# Nanobody edits against a Shewanella DUF7683 protein

The binder covers a patch of strands and loops on a DUF7683 domain-containing protein from Shewanella, where aromatic and other nonpolar side chains lie among charged ones. Nothing here is measured: the structures and outcomes all come from computational prediction.

Target sequence: MSKWYVVWYEKNGEKMIGEQSIALTLPEIREVLGVEADNPLEGCWPVKEGAAKHLSERVDMTINLVKFDYFLESYS

Starting nanobody (VHH): QVQLQESGGGLVQAGGSLRLSCAASGSISGIIRMGWYRQAPGKLRELVAAINSNGNTIYADSVKGRFTISRDNAKNTVYLQMNSLKAEDTAVYYCNARRKSGGYVYEYWGQGTQVTVSS

Modelled complex:
């Protein structure tokens, strides 16, 4: 069973600022990202304005897209 | 844009050790993670180990305590020290790099290096 994480980095850099596990199901992750129901969700997925809104509706975290780049990923 | 060159694979007896190397070249600014995946015949590719730009490491449960990933930033090279090798570690090992640019992450793969563990 895959665990999902939100990871974020400096906007114009490589430094990882934070990492937070999230308790979302695969369908919810697909809804946040706006991808097809059969998307295998491999890799590291950017959280842009639309996805950030959907994510903040489902998890308790403050997202600042001016300062940071955010990504959703699973380790599996 | 990023080229990954693996080396260090080969044939080794069970219980033995190997050290894999992966040198990154090209557009290496923005690399946020490097690591190793492996694929045995008839199986899906799986993450073995990774090291993030902040130095944090990730290991598959099957290799914890036996494998160690490290990075030499001056050489843009990651290493996988593989100790106490078992037959089930036999696979092609692929280097992987993730590069962040423009708010996106791009993945790059090496050509793979064969590791064969004989009993």
């Amino acid at each position: 069973m895959s665990k999902w994480y939100v990871v974020w980095y400096e906007k114009n850099g490589e430094k990882m600022i934070g990492e937070q596990s999230i308790a979302l199901t695969l369908p919810e992750i697909r809804e946040v990202l706006g991808v097809e129901a059969d998307n295998p969700l491999e890799g590291c997925w950017p959280v842009k304005e639309g996805a950030a809104k959907h994510l903040s509706e489902r998890v308790d975290m403050t997202i600042n897209l001016v300062k940071f780049d955010y990504f959703l990923e699973s380790y599996s | 844009q990023v080229q990954l060159q693996e080396s260090g694979g080969g044939l080794v007896q069970a219980g033995g050790s190997l050290r894999l190397s992966c040198a990154a070249s090209g557009s290496i600014s923005g690399i946020i993670r490097m690591g190793w995946y492996r694929q045995a015949p008839g199986k899906l590719r799986e993450l073995v180990a990774a090291i993030n730009s902040n130095g944090n490491t990730i290991y598959a449960d099957s290799v914890k305590g036996r494998f160690t990933i490290s990075r030499d930033n001056a050489k843009n090279t990651v290493y996988l020290q593989m100790n106490s090798l078992k037959a089930e570690d036999t696979a092609v090992y692929y280097c992987n790099a993730r590069r962040k640019s423009g708010g996106y992450v791009y993945e790059y793969w090496g050509q793979g290096t064969q590791v064969t563990v004989s009993s």

Numbering is sequential along each chain, without an antibody scheme. The target's strands present Tyr9, Asp69, Phe71, Glu73 and Tyr75 to the binder, and its loops add Glu14, Met16, Cys44, Pro46 and Lys48. Each mutant is made from the running best, initially the starting design, and compared with it.

## I28T and R98H

Binder Ile28 in CDR1 has no steady target contact, while Arg98 in CDR3 forms a salt bridge with target Glu73. With I28T and R98H, the complex is predicted to be about as stable as before, and neither edit is kept.

Thr28 also lacks steady contact. His98 rests on target Gly43 and hydrogen-bonds to the Cys44 backbone. Binder Arg33 likewise leaves Glu73 for that loop, so the new contacts may offset the lost ones.

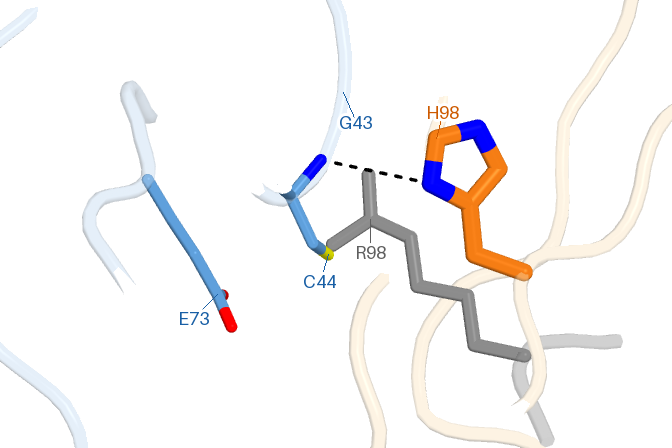
R98H near target Gly43, Cys44 and Glu73, with the old side chain gray, the new one orange and target residues blue. The close-ups each come from a single predicted structure, whose polar contacts are dashed; the discussion ignores those that don't recur across predictions.

## S53G

Binder Ser53 in CDR2 hydrogen-bonds to the backbone of target Glu14. S53G seems not to matter for predicted binding and is set aside. Gly53 makes no lasting contact, which suggests that the bond contributes little.

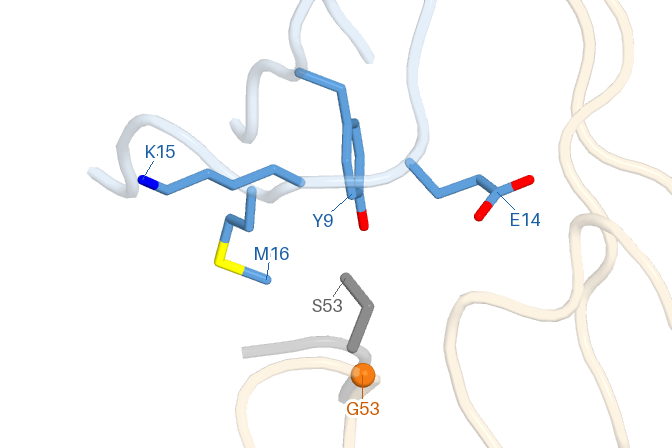
S53G beside target Tyr9, Glu14, Lys15 and Met16.

## S53P

S53P puts proline in place of the same serine, the partner of the target's Glu14 backbone. This sequence is predicted to bind more loosely and is dropped. Its placement on the target is uncertain. Since glycine is tolerated, proline's rigid ring or missing backbone NH is a likelier cause than the lost hydroxyl.

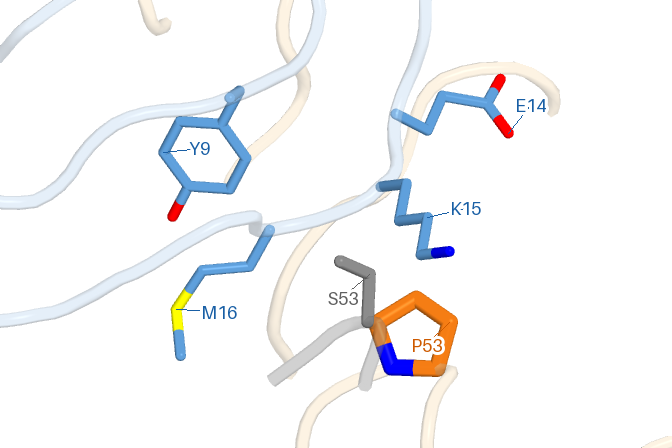
S53P beside target Tyr9, Glu14, Lys15 and Met16.

## Y104D

Binder Tyr104 in CDR3 lies against target Pro46 and Lys48. Given Y104D, predicted binding rises, and this mutant becomes the running best.

Asp104 forms a salt bridge with Lys48. Binder Val105 gains contact with target Pro46, while binder Gly103 loses its backbone hydrogen bond to Lys48. A complementary charge probably suits this lysine better than an aromatic ring does.

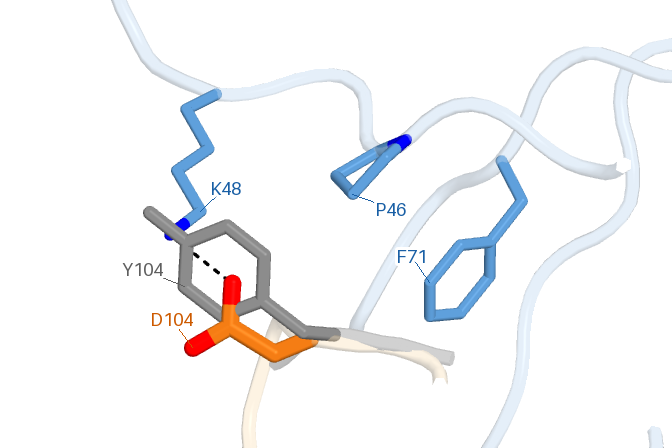
Y104D with target Pro46, Lys48 and Phe71.

## I32V and D104I

Binder Ile32 in CDR1 packs against target Tyr9 and Glu14, and Asp104 pairs with target Lys48. Together, I32V and D104I weaken the predicted interaction, so the running best stands. No reliable pose emerges. Isoleucine cannot form the salt bridge and valine offers less packing surface, so either edit could contribute.

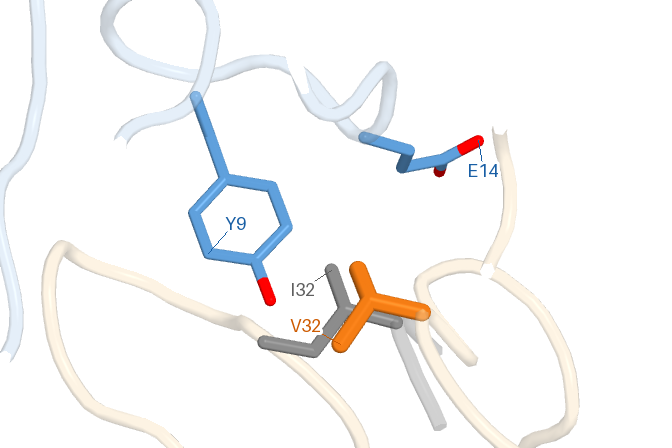
I32V near target Tyr9 and Glu14.

## I31F

Binder Ile31 in CDR1 only grazes target Glu14. If the binder acquires I31F, the modelled complex is about as stable as before, and the edit is not kept. Phe31 is equally peripheral, apparently finding no surface for its ring to cover.

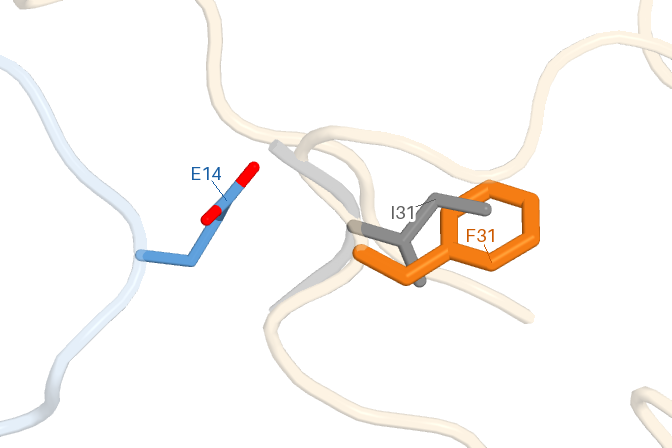
I31F near target Glu14.

## G30R and I31R

In CDR1, binder Gly30 makes a backbone hydrogen bond to target Glu14, which Ile31 scarcely reaches. G30R with I31R seems to hurt predicted binding severely, and the pair is discarded. The binder cannot be placed with confidence. Adjacent arginines might disturb the loop, but no contacts are available to show this or to single out either edit.

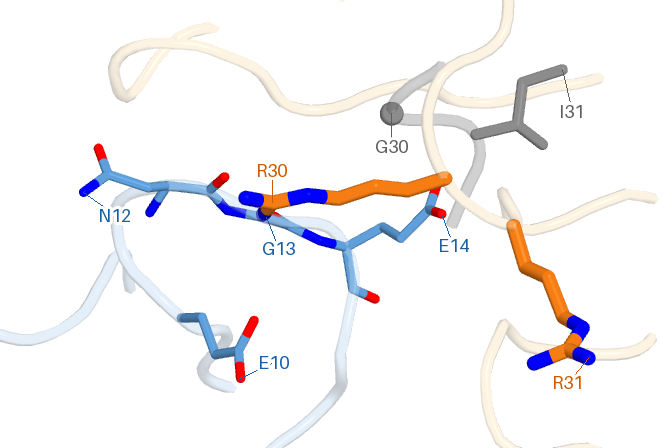
G30R and I31R laid onto the earlier design's pose, near target Glu10, Asn12, Gly13 and Glu14.

## I58K

Binder Ile58 in CDR2 rests on target Tyr75. The sequence containing I58K is predicted to bind more tightly and becomes the running best, carrying Y104D with it.

Lys58 keeps the Tyr75 contact and adds a salt bridge to target Glu19, while binder framework residue Leu47 also meets Tyr75. Lysine probably fits because its hydrocarbon stem can pack against the ring while its charged tip reaches the acid.

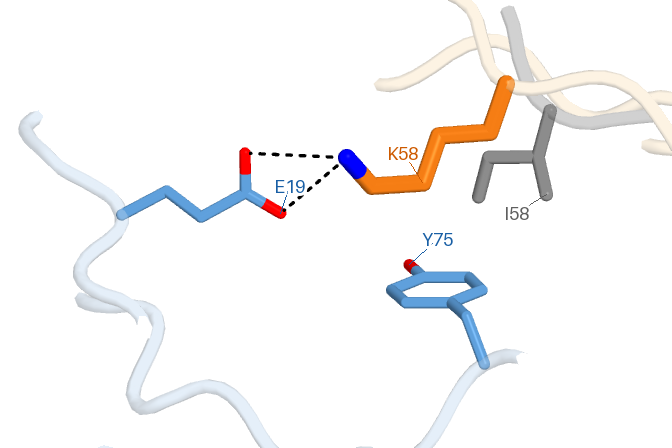
I58K with target Glu19 and Tyr75.

## G30R and N54W

Binder Gly30 bonds through its backbone to target Glu14, and Asn54 in CDR2 lies against target Met16. Given G30R and N54W, predicted binding drops sharply, and neither is retained. The pose is too uncertain to interpret. Both edits add considerable bulk, but their effects cannot be separated here.

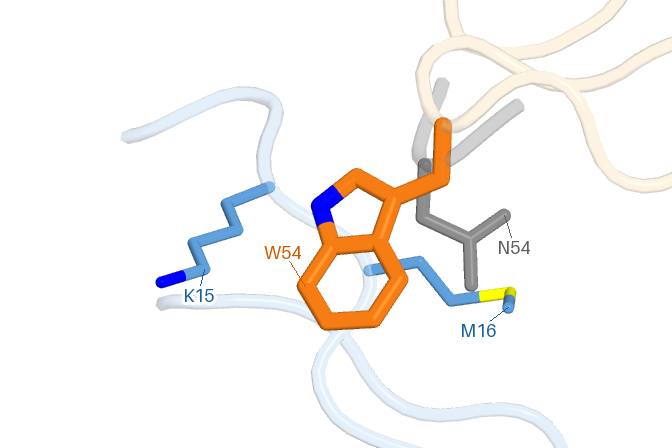
N54W near target Lys15 and Met16.

## I31L

I31L swaps binder Ile31, at the fringe of target Glu14, for its isomer. It leaves the predicted interaction essentially alone and is not adopted. Leu31 makes a backbone hydrogen bond to Glu14 without evident benefit. As with phenylalanine, the choice of hydrophobic side chain here appears unimportant.

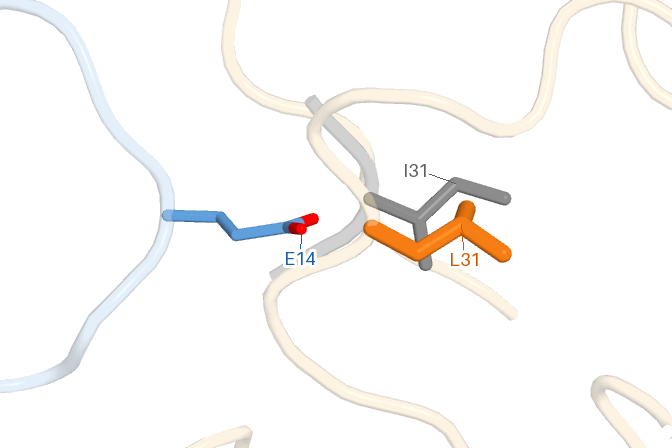
I31L near target Glu14.

## G30A and I32V

Binder Gly30 hydrogen-bonds to target Glu14, and Ile32 touches both Glu14 and Tyr9. Assuming G30A and I32V, the complex is expected to be less stable, so the running best is unchanged.

Ala30 packs against Glu14 in place of the hydrogen bond, and Val32 keeps both partners. In CDR3, binder Lys100 loses its bond to the target's Glu10 backbone, and Val105 leaves target Pro46. Small CDR1 changes may thus unsettle another loop. I32V is common to two weaker mutants but is never tested alone.

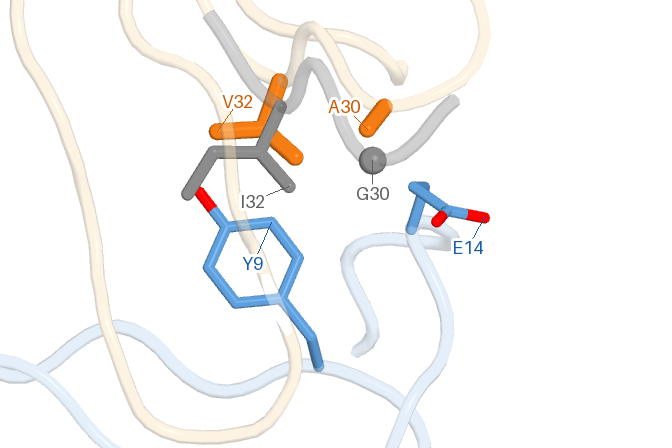
I32V and G30A with target Tyr9 and Glu14.

## V105F and E107L

In CDR3, binder Val105 sits against target Cys44, Pro46 and Phe71, while Glu107 brushes target Gly43 and Cys44. V105F with E107L appears very harmful to predicted binding and is rejected. No dependable pose results. Phenylalanine may overfill the space that valine occupies, although removing the glutamate could also matter.

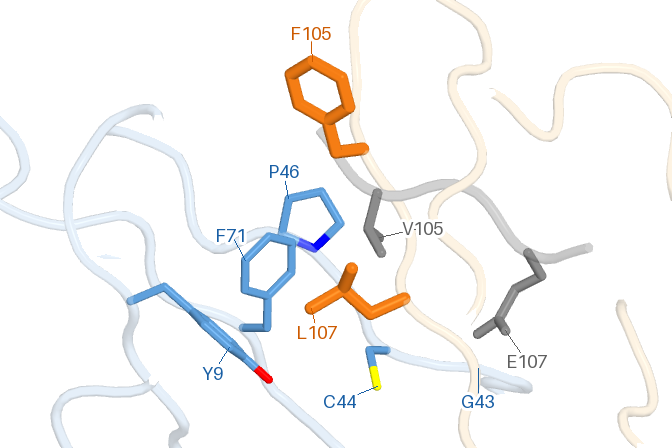
V105F and E107L near target Tyr9, Gly43, Cys44, Pro46 and Phe71.

## N54W and V105N

Binder Asn54 contacts target Met16, and Val105 contacts target Cys44, Pro46 and Phe71. The sequence containing N54W and V105N is predicted to bind far more loosely and is not carried forward. Its position on the target is unresolved. Asparagine may be too polar for valine's site, and tryptophan may fit poorly beside Met16, but neither edit is isolated.

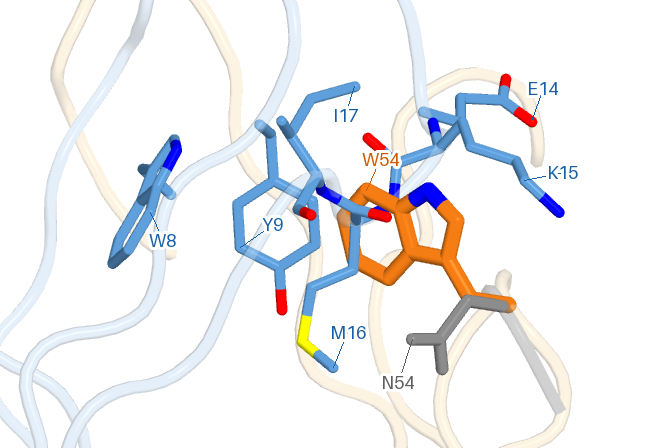
N54W laid onto the earlier design's pose, near target Trp8, Tyr9, Glu14, Lys15, Met16 and Ile17.

## N54F and N56R

In CDR2, binder Asn54 packs against target Met16, which Asn56 touches only lightly. Given N54F and N56R, predicted binding rises sharply, and both join the running best.

Phe54 spreads over target Val7, Tyr9, Met16, Gly18 and Glu19. Arg56 hydrogen-bonds to target Tyr5, lies against Tyr5 and Tyr75, and forms a salt bridge with Glu19. The pose shifts: binder Ile32 and Arg33 reach target Cys44, Arg33 pairs with target Glu42, and binder Gly30 loses its bond to target Glu14.

Phenylalanine plausibly covers a largely nonpolar patch, perhaps fitting where the larger tryptophan does not, while arginine suits a site with both rings and an acid. The credit belongs to the pair.

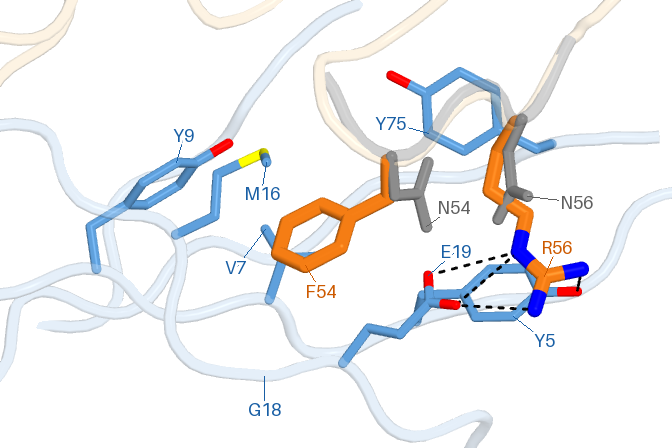
N54F and N56R with target Tyr5, Val7, Tyr9, Met16, Gly18, Glu19 and Tyr75, the old binder laid onto the new pose.

## N52Q

In the running best, binder Asn52 in CDR2 hydrogen-bonds to target Glu73 and rests on Tyr75. N52Q greatly weakens the predicted interaction and is discarded.

Gln52 loses the bond and only skims Tyr75. The pose moves, with binder Arg33 returning from target Glu42 to Glu73 and both Ile32 and Arg33 leaving target Cys44. One extra methylene probably misplaces the amide.

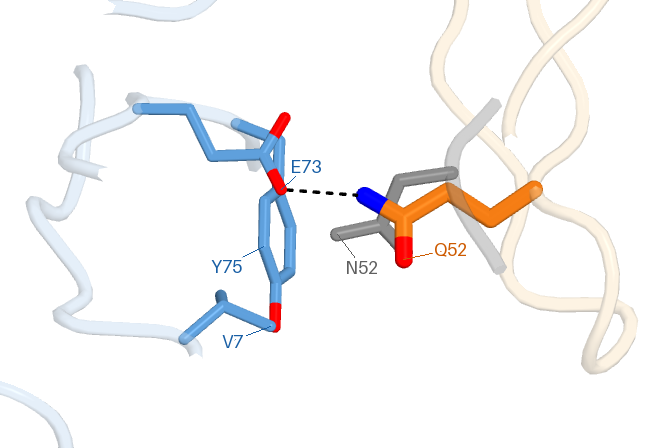
N52Q with target Val7, Glu73 and Tyr75.

## N52V

N52V replaces the same asparagine, the partner of target Glu73 and Tyr75, with a compact nonpolar residue. The complex is expected to be far less stable, and Asn52 stays.

Val52 contacts target Met16 instead. The pose shifts again, with the same losses at target Glu42 and Cys44. Taken together, the two substitutions suggest that this pose depends on both the length and the polarity of asparagine.

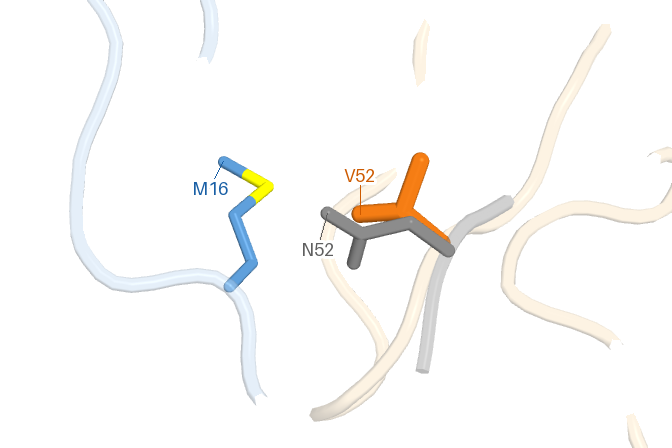
N52V near target Met16, the old binder laid onto the new pose.

## G30R and Y106D

Binder Gly30 now makes only marginal contact with target Glu14, and Tyr106 in CDR3 has no steady partner on the target. G30R with Y106D seems to help predicted binding, and this mutant becomes the running best.

Arg30 hydrogen-bonds to the backbone of target Asn12 and packs against Gly13. Asp106 makes no lasting contact, and binder Val105 leaves target Cys44. The arginine's contacts offer a possible reason, though Y106D may act indirectly. G30R also occurs in two much weaker mutants, so their accompanying edits or the earlier pose may account for the difference.

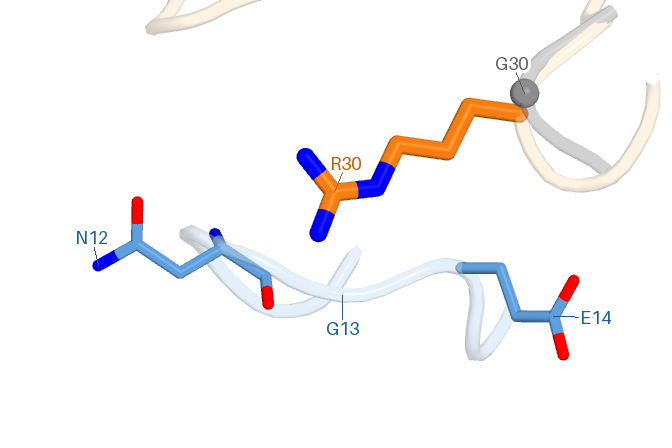
G30R with target Asn12, Gly13 and Glu14.

## The resulting design

The best design overall carries G30R, N54F, N56R, I58K, Y104D and Y106D. It is predicted to bind far better than the starting nanobody, and its interface is modelled with confidence.

Final sequence: QVQLQESGGGLVQAGGSLRLSCAASGSISRIIRMGWYRQAPGKLRELVAAINSFGRTKYADSVKGRFTISRDNAKNTVYLQMNSLKAEDTAVYYCNARRKSGGDVDEYWGQGTQVTVSS

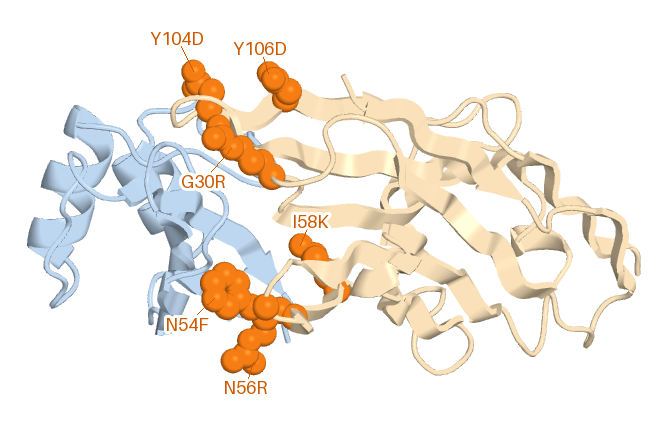
The whole final complex, with the target pale blue, the binder pale orange and side chains that differ from the start as orange spheres.

## What the target wants from a binder

In CDR2, the predictions favor phenylalanine at 54 over the target's Val7, Tyr9 and Met16, together with arginine at 56 against target Tyr5, Glu19 and Tyr75. Asparagine is preferred at 52, where it bonds to target Glu73. Lysine is favored at 58, although in the final pose it keeps only its packing on Tyr75.

Elsewhere, the models favor complementary charges around nonpolar contacts. Binder Asp104 pairs with target Lys48, Arg33 and Arg98 with target Glu42, and Lys100 with target Asp69, though Arg33 and Lys100 are never varied. Binder Ile32 and Val105 pack around target Phe71 and appear best left as they are. Arginine at 30, reaching the target's Asn12 backbone, is favored alongside Asp106 in the final pose.

The predictions disfavor proline at binder position 53 and glutamine or valine at 52. They also count against Arg31, Ala30, Val32, Trp54, Ile104, Phe105, Asn105 and Leu107 in the binder, with less certainty because each appears only in paired edits.